# Antibody recognition of the prophage antirepressor from Rickettsia hoogstraalii

The target is the prophage antirepressor of Rickettsia hoogstraalii: MEQNKLVVFGSKKIRRIWHAEEWYFSVVDIVEALTDSPTPRQYWGKVKQREFIDLQLSPIWIQLKLEAADGKKYATDCANTESLFRIIQSIPSPKAEPFKRWLAKVAEPRGTPLKY

The starting antibody Fv, numbered sequentially along each chain, is: VH: EVQLQESGPSLVKPSQTLSLTCSVTGDSVKDDIWSWIRKFPGNKLEYMGYILPGGSTHYHPSLKSRISITRDTSKNQYYLQLNSVTTEDTATYYCASGFGYVWGAGTTVTVSS VL: DIVLTQSPATLSVTPGDSVSLSCRASQSVGNNLHWYQQKSHESPRLLIKYASILLSGIPSRFSGSGSGTDFTLSINSVETEDFGMYFCQQRLGLPVTFGGGTKLEIK

Co-folded model of the target and the binder:
């Protein structure tokens, strides 16, 4: 049960939450995994401002409360699979292609076993 | 406001290494993607490569064997090193934030004996 | 590499004319197509991001359209300050690539 809230890409842990009948993933965790940024929130902030604040009529991300390392829950930008594919396009990383394949597997609905 | 300024030699001899510095103000080098882009005589642009916030790099395949992009976060600078230059490397070199959101003024480098 | 082909290579016009500049990608880039302007003795500047979104401060006579492989930059009623080079860029695929450019010049 608790393991379904945390998935792993390479050596990086990525938080997720079941919301509105699908998985939502922490965007900053994904940004860190794709870029190895020591400051993924600051970089994500720039990506938001440059790429998304002007481009779409509906939000690509929503805020959901996720558990942080201190055990407390904080409002965190989260995105579903569809929105993540758009976000990844704005972060050209060599890890992007293997990440997309990984994402398709871990985002399966609960009725389908995940293969990793 | 983010500002970028290139510095380095304007003349380099063939077979030598071209080394350029980009000094960044108004932002921290560790917090963004930083690019090197060059414009050849004849107005052709080439995206040379970039450095990610985590320090990983990606280079144009034609340059991969002789290019290096590095940074010094304590000086808020990032660098281009291009080995074994030829006259074909004569160009105006730009540093840029992201993939071209803010550009430096550019520095013209001539490769000539 | 994703090749961006710009046409025409040179476009000679009189101020007041309306013009269209073409950029064609060798494979689909979705809307990941961005337009830059470079005037003489200046650095390039980003005009349009994601095919159609004007950056703040860019005159409304500029517009962009297209998706997939075929993209257009339009300038309604060209002004003398608009002459210079125009480049398209994609960054969906690595390496990031630019088009060969279109020179907009006075007739």
């Amino acid at each position: 049960m608790e393991q379904n809230k945390l998935v792993v890409f390479g050596s990086k842990k990525i938080r997720r939450i079941w919301h509105a009948e699908e998985w939502y993933f922490s965007v900053v965790d994904i940004v860190e995994a794709l870029t190895d940024s020591p400051t993924p929130r600051q970089y994500w902030g720039k990506v938001k401002q440059r790429e998304f604040i002007d481009l779409q009529l509906s939000p690509i991300w929503i805020q959901l409360k996720l558990e942080a390392a201190d055990g407390k829950k904080y409002a965190t930008d989260c995105a579903n699979t569809e929105s993540l594919f758009r976000i990844i396009q704005s972060i050209p990383s060599p890890k992007a292609e293997p990440f997309k394949r990984w994402l398709a597997k871990v985002a399966e609905p609960r009725g389908t076993p995940l293969k990793y | 406001e983010v500002q970028l300024q290139e510095s380095g030699p304007s003349l380099v001899k063939p077979s030598q290494t071209l080394s350029l510095t980009c000094s960044v103000t108004g932002d921290s080098v560790k917090d963004d993607i930083w690019s090197w882009i060059r414009k050849f005589p004849g107005n052709k642009l080439e995206y040379m490569g970039y450095i990610l916030p985590g320090g990983s790099t990606h280079y144009h395949p034609s340059l991969k064997s002789r290019i290096s992009i590095t940074r010094d976060t304590s000086k808020n600078q990032y660098y281009l090193q291009l080995n074994s230059v030829t006259t074909e490397d004569t160009a105006t070199y730009y540093c840029a934030s992201g993939f071209g959101y803010v550009w430096g003024a550019g520095t013209t480098v001539t490769v000539s004996s | 590499d994703i090749v961006l082909t710009q046409s025409p290579a040179t476009l000679s016009v009189t101020p007041g004319d309306s013009v269209s500049l073409s950029c064609r990608a060798s494979q689909s880039v979705g809307n990941n197509l961005h337009w830059y302007q470079q005037k003489s003795h200046e650095s390039p500047r980003l005009l349009i991001k994601y095919a159609s979104i004007l950056l703040s401060g860019i005159p409304s006579r500029f517009s962009g359209s297209g998706s997939g492989t075929d993209f257009t930059l339009s300038i309604n009623s060209v002004e003398t300050e608009d002459f210079g080079m125009y480049f398209c860029q994609q960054r969906l695929g690595l390496p990031v690539t630019f088009g060969g450019g279109t020179k907009l010049e006075i007739k």

All structures and binding effects described here are computed rather than measured.

## The VH loops and the flanking VL contacts

The first design combines VH D32T, Y50W and G54H. Initially, VH D32 lies against target K46 and forms a salt bridge with target R50, while VH Y50 and the VH G54 backbone hydrogen-bond to the target backbone at P92 and T35, respectively. Predicted affinity falls sharply. No reliable pose emerges; lost charge pairing and crowding at the glycine are both plausible causes.

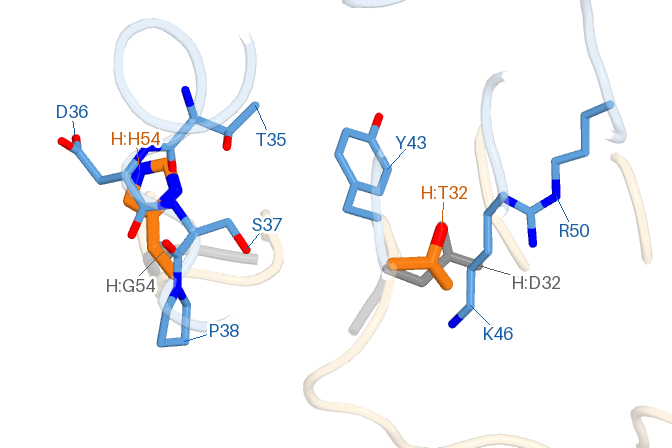
VH G54H and D32T on the parent pose near target T35, K46 and R50, with old side chains gray, new ones orange and target residues blue. Throughout, dashed lines are the polar contacts of just the one model drawn; some don't hold up in repeat predictions, and the text doesn't count them.

VH Y50I and F99E replace two aromatic residues that meet target P92. The predicted effect is strongly negative. The binding geometry is uncertain, but the proline may favor neighboring rings over a carboxylate.

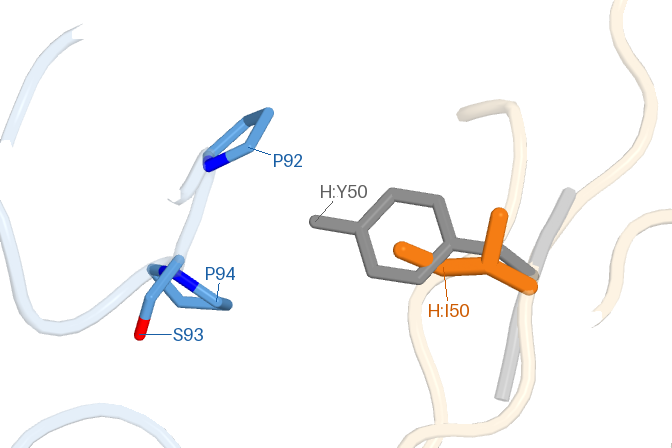
VH Y50I on the parent pose beside target P92, S93 and P94.

The next design joins VH P53Y with VL Y50L and L94I. VH P53 rests among target T35, S37 and Y43, VL Y50 hydrogen-bonds to target E51 and S90, and VL L94 touches target P94. Predicted affinity is far lower. Without a dependable pose, crowding by the new tyrosine and loss of the VL hydroxyl remain conjectures.

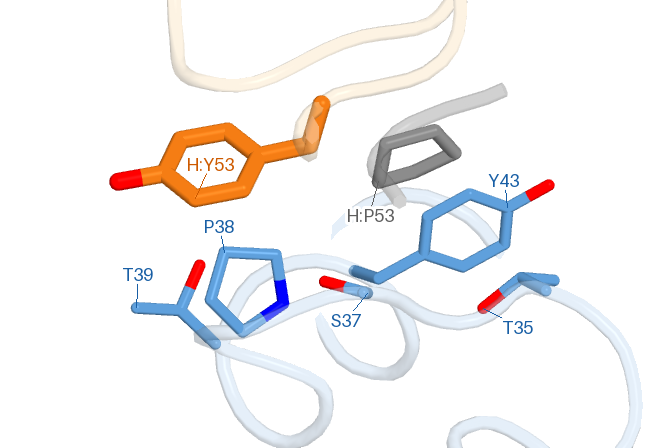
VH P53Y near target T35, S37 and Y43.

VH K30T and VL L92N alter a lysine that grazes target T39 and Q42 and a leucine lying against target Q89. The pair is predicted to impair binding. The complex is poorly defined, and contacts cannot assign the loss to either swap.

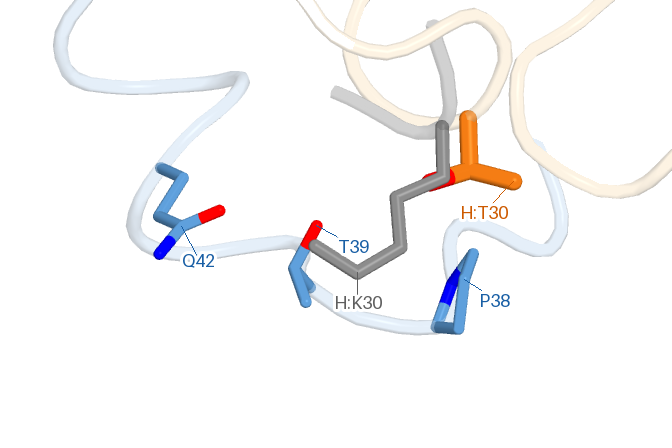
VH K30T beside target P38, T39 and Q42.

VH D31G, D32N and Y101F come next. VH D31 hydrogen-bonds to target T39 and, through its backbone, target K46; VH D32 pairs with target R50; and VH Y101 lies along target R50 and E51, hydrogen-bonding to the latter. Predicted affinity falls steeply. No trustworthy pose results, perhaps because two acids and a hydroxyl are withdrawn from a charged surface.

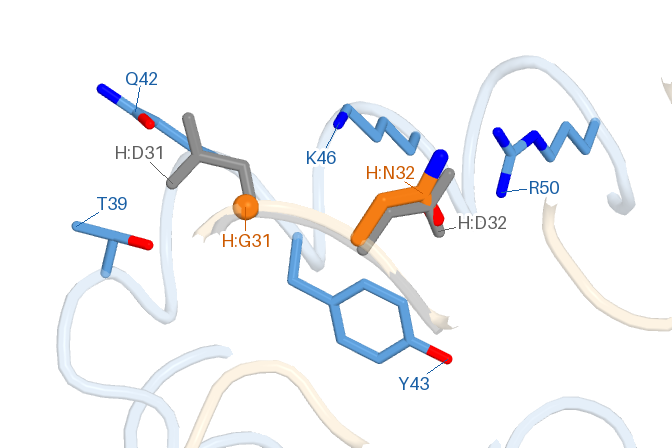
VH D32N and D31G on the parent pose near target T39, K46 and R50.

In CDR-H1, VH D27F and D31S change the salt-bridge partner of target K46 and the hydrogen-bond partner of target T39. The predicted effect is large and negative. Although the new contacts are unresolved, this again suggests that the basic patch favors acids. The starting Fv remains the parent sequence.

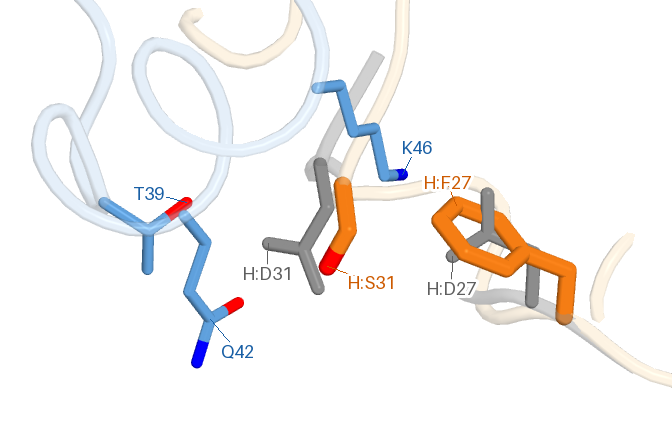
VH D31S and D27F on the parent pose near target T39, Q42 and K46.

## Around target T35 and Y43

VH K30D and L52M replace the lysine skirting target T39 and Q42 and the leucine against target T35. Predicted affinity rises, and both swaps enter the parent sequence. VH D30 only brushes target T39, while VH M52 keeps the leucine's contact. The similar contacts explain little, although extra negative charge may suit the region around target K46.

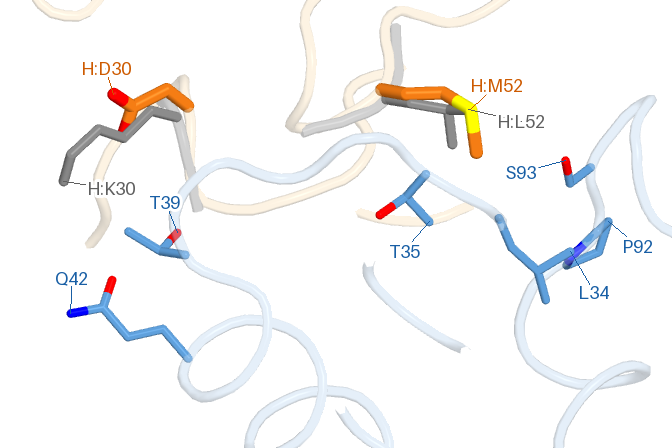
VH L52M and K30D near target T35, T39, Q42 and P92.

VH G54F alone adds a ring where the CDR-H2 backbone hydrogen-bonds to that of target T35. It is predicted to impair binding severely. The Fv cannot be placed reliably. As with the earlier histidine, the turn probably lacks room or needs glycine's backbone flexibility.

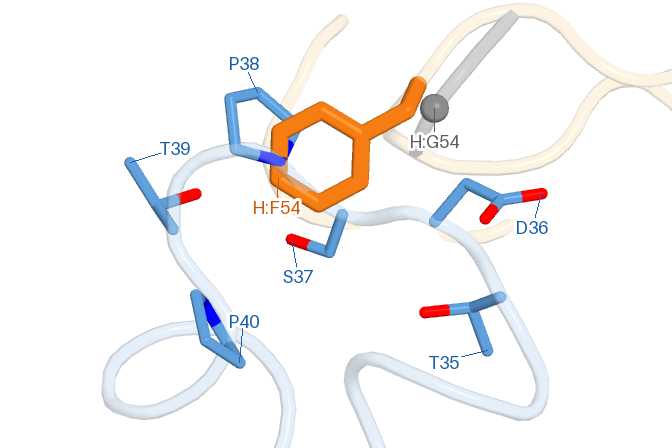
VH G54F on the parent pose beside target T35 through P40.

VH I33D puts an acid in place of the isoleucine resting on target Y43. The predicted effect is positive, and the swap is kept. The aspartate still touches that tyrosine and adds a hydrogen bond to it, the likely source of the gain. Elsewhere, VH M52 shifts from target T35 to P94, and VL N32 bonds to the target Q89 backbone.

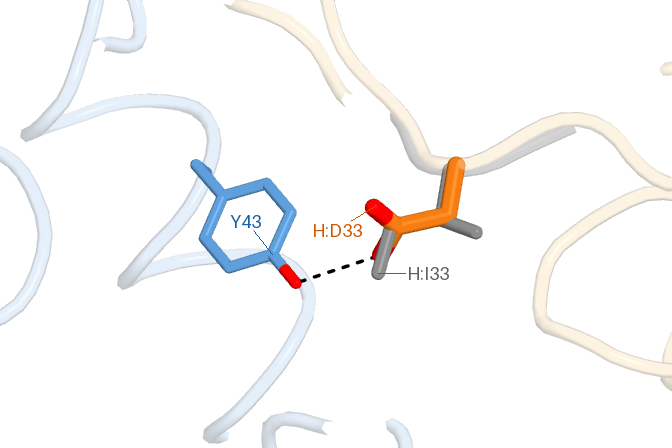
VH I33D beside target Y43.

VH Y50F and P53R remove the hydroxyl bonded to the target P92 backbone and the proline nestled against target T35, S37 and Y43. Predicted affinity is much lower than for the parent sequence. The pose is doubtful; arginine, like tyrosine before it, may be too large here.

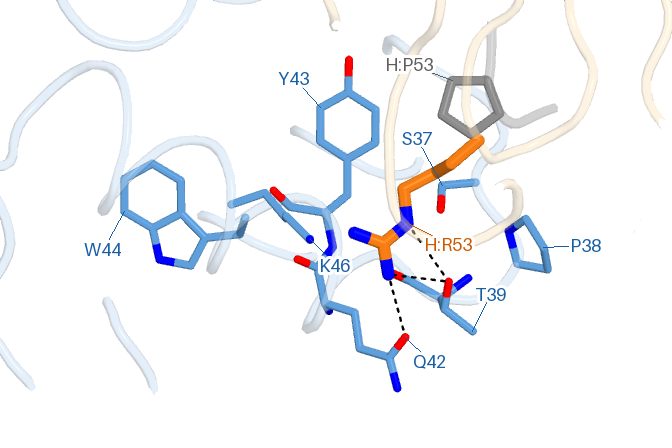
VH P53R near target S37, Y43 and K46.

VH P53V revisits that proline, together with VL R91K at a salt bridge to target E51. Predicted affinity is higher, and both swaps carry forward. Valine preserves the proline's contacts, consistent with a site for compact side chains, while lysine keeps the bridge and reaches target P92. VH M52 returns to target T35, though hydrogen bonds to target T39 and S90 lapse. Either swap could account for the gain.

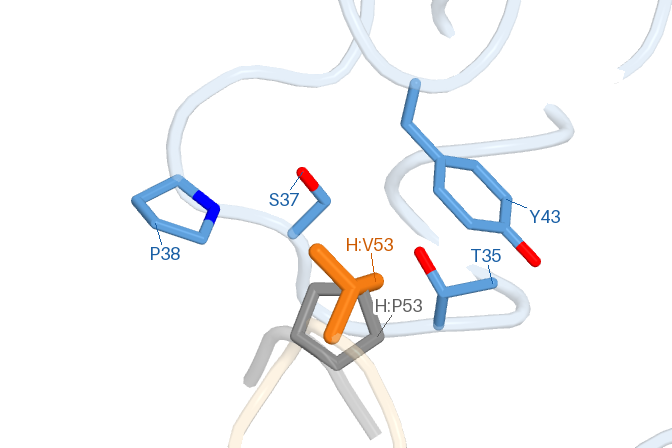
VH P53V among target T35, S37, P38 and Y43.

## The VL loops and the interface rim

VL N31G and Y50L change an asparagine grazing target Q89 and a tyrosine that hydrogen-bonds to target E51 and lies against target E51 and Q89. Predicted affinity falls. The glycine makes no lasting contact and the leucine scarcely reaches target E51, suggesting that the ring and its hydroxyl are useful.

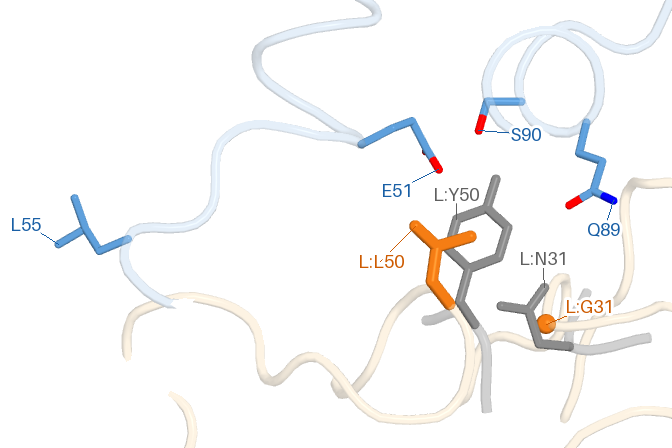
VL Y50L and N31G near target E51, L55, Q89 and S90.

Another design combines VH D33Y with VL K91R and L94I. The outgoing aspartate bonds to target Y43, the lysine meets target E51 and P92, and the leucine touches target S93 and P94. The predicted effect is strongly negative. No convincing complex forms; tyrosine may crowd target Y43, or the branched isoleucine, also present in an earlier loss, may fit poorly.

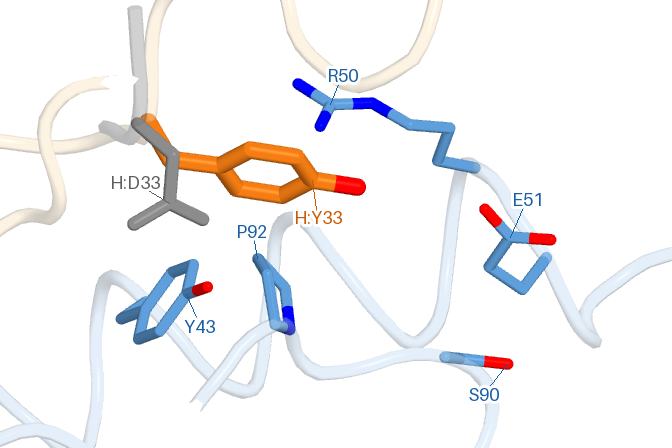
VH D33Y near target Y43, R50 and P92.

VL G93L enlarges a CDR-L3 residue with no persistent target contact. Predicted affinity falls a long way. Leucine reaches target E97, and VL K49 and Y50 gain polar contacts, but target E51 loses its bridge to VL K91 and its packing with VH Y101, and the VL N32 bond disappears. The added bulk may distort the loop.

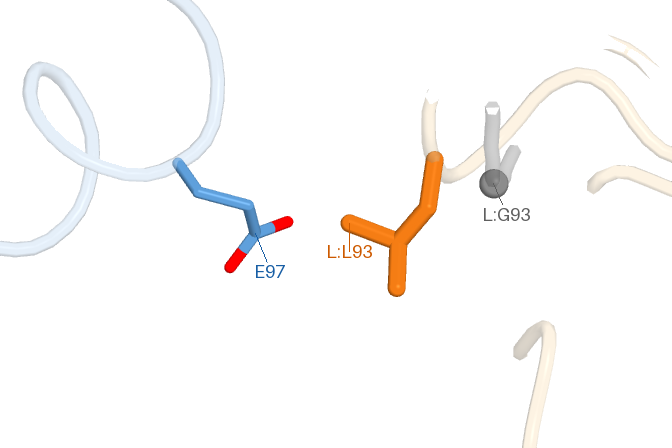
VL G93L beside target E97.

In the same loop, VL P95R replaces a proline that also lacks a stable target contact. The swap is predicted to improve binding and joins the parent sequence. Arginine does not engage the target either, so its effect is presumably indirect. VH D33 and M52 now meet target P92, and VH D31 regains its bond to target T39. Meanwhile, VH Y50 and G54 lose their hydrogen bonds, and VH M52 leaves target T35.

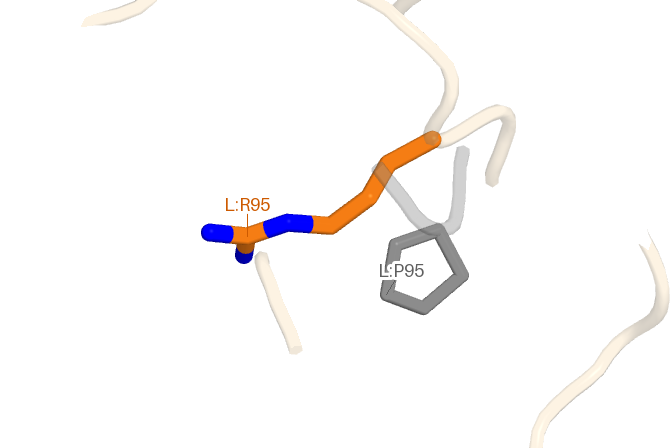
VL P95R, with no target residue near enough to draw.

VH D31E and M52D alter the aspartate bonded to target T39 and K46 and the methionine now spanning target P92, S93 and P94. Predicted affinity is far lower. Glutamate touches target T39 and Q42 but keeps only the backbone bond to target K46. VH D52 disengages, and neighboring VH contacts with the target prolines vanish despite some VL gains. That largely nonpolar patch probably tolerates this charge poorly, although the lost hydrogen bond may contribute.

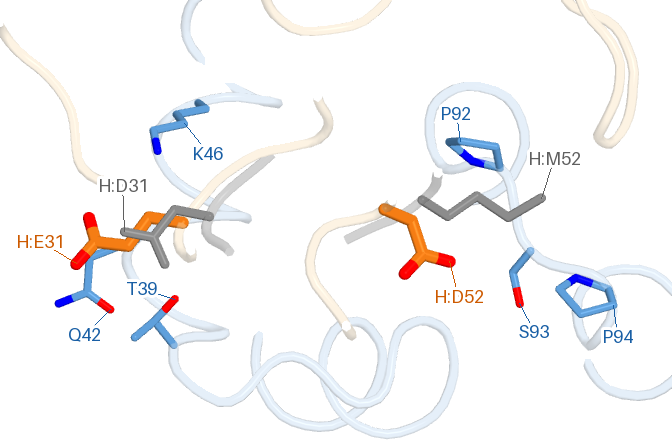
VH D31E and M52D near target T39, K46, P92 and P94.

VH D30P accompanies VL I53N and L92N. VH D30 skims target P38 and T39, VL I53 rests on target D54, and VL L92 grazes target Q89. Predicted affinity rises, and all three swaps are retained. VH P30 stays peripheral, VL N92 has no sustained contact, and VL N53 lies against target L55 and L57. Salt bridges link VH D33 to target R50 and VL K49 to target E51, and VH Y101 bonds to target D54. These may outweigh the backbone-mediated bonds lost at target K46 and R50. Since VL L92N also appears in an earlier loss, its own contribution is unclear.

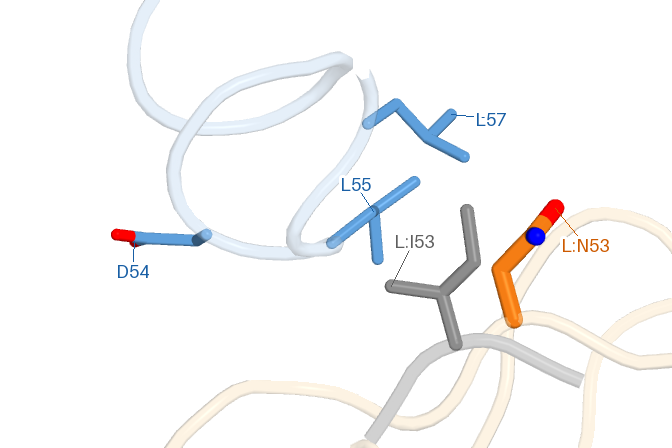
VL I53N beside target D54, L55 and L57.

## The assembled interface

This last design is the best overall, with a confidently modelled interface and far higher predicted affinity than the starting Fv: VH: EVQLQESGPSLVKPSQTLSLTCSVTGDSVPDDDWSWIRKFPGNKLEYMGYIMVGGSTHYHPSLKSRISITRDTSKNQYYLQLNSVTTEDTATYYCASGFGYVWGAGTTVTVSS VL: DIVLTQSPATLSVTPGDSVSLSCRASQSVGNNLHWYQQKSHESPRLLIKYASNLLSGIPSRFSGSGSGTDFTLSINSVETEDFGMYFCQQKNGLRVTFGGGTKLEIK

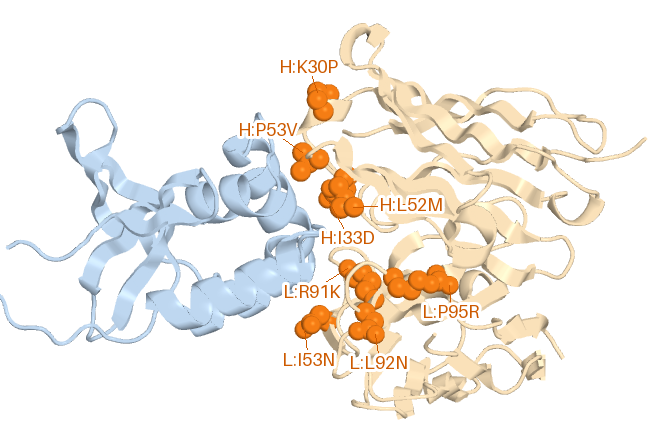
The final complex, with the target pale blue, the binder pale orange and side chains that differ from the start as orange spheres.

The predictions favor an acidic CDR-H1. VH D27, D32 and D33 pair with target K46 and R50, while VH D31 and D33 hydrogen-bond to target T39 and Y43, respectively. The target's P92 to P94 loop favors aromatic or aliphatic partners, supplied by VH Y50, M52 and F99 and VL L94. Near target T35, a compact residue such as VH V53, followed by VH G54, appears to fit. Target E51 favors a nearby positive charge, finally VL K49, and the hydroxyl of VL Y50. VL R95 seems to help without direct contact.

The clearest changes to avoid are bulky replacements for VH G54 and VL G93, each predicted to impair binding greatly on its own. Combined swaps also argue, less directly, against removing the contacting CDR-H1 aspartates, placing an acid at VH 52 or a large residue at VH 53, and replacing Y50 in either VH or VL.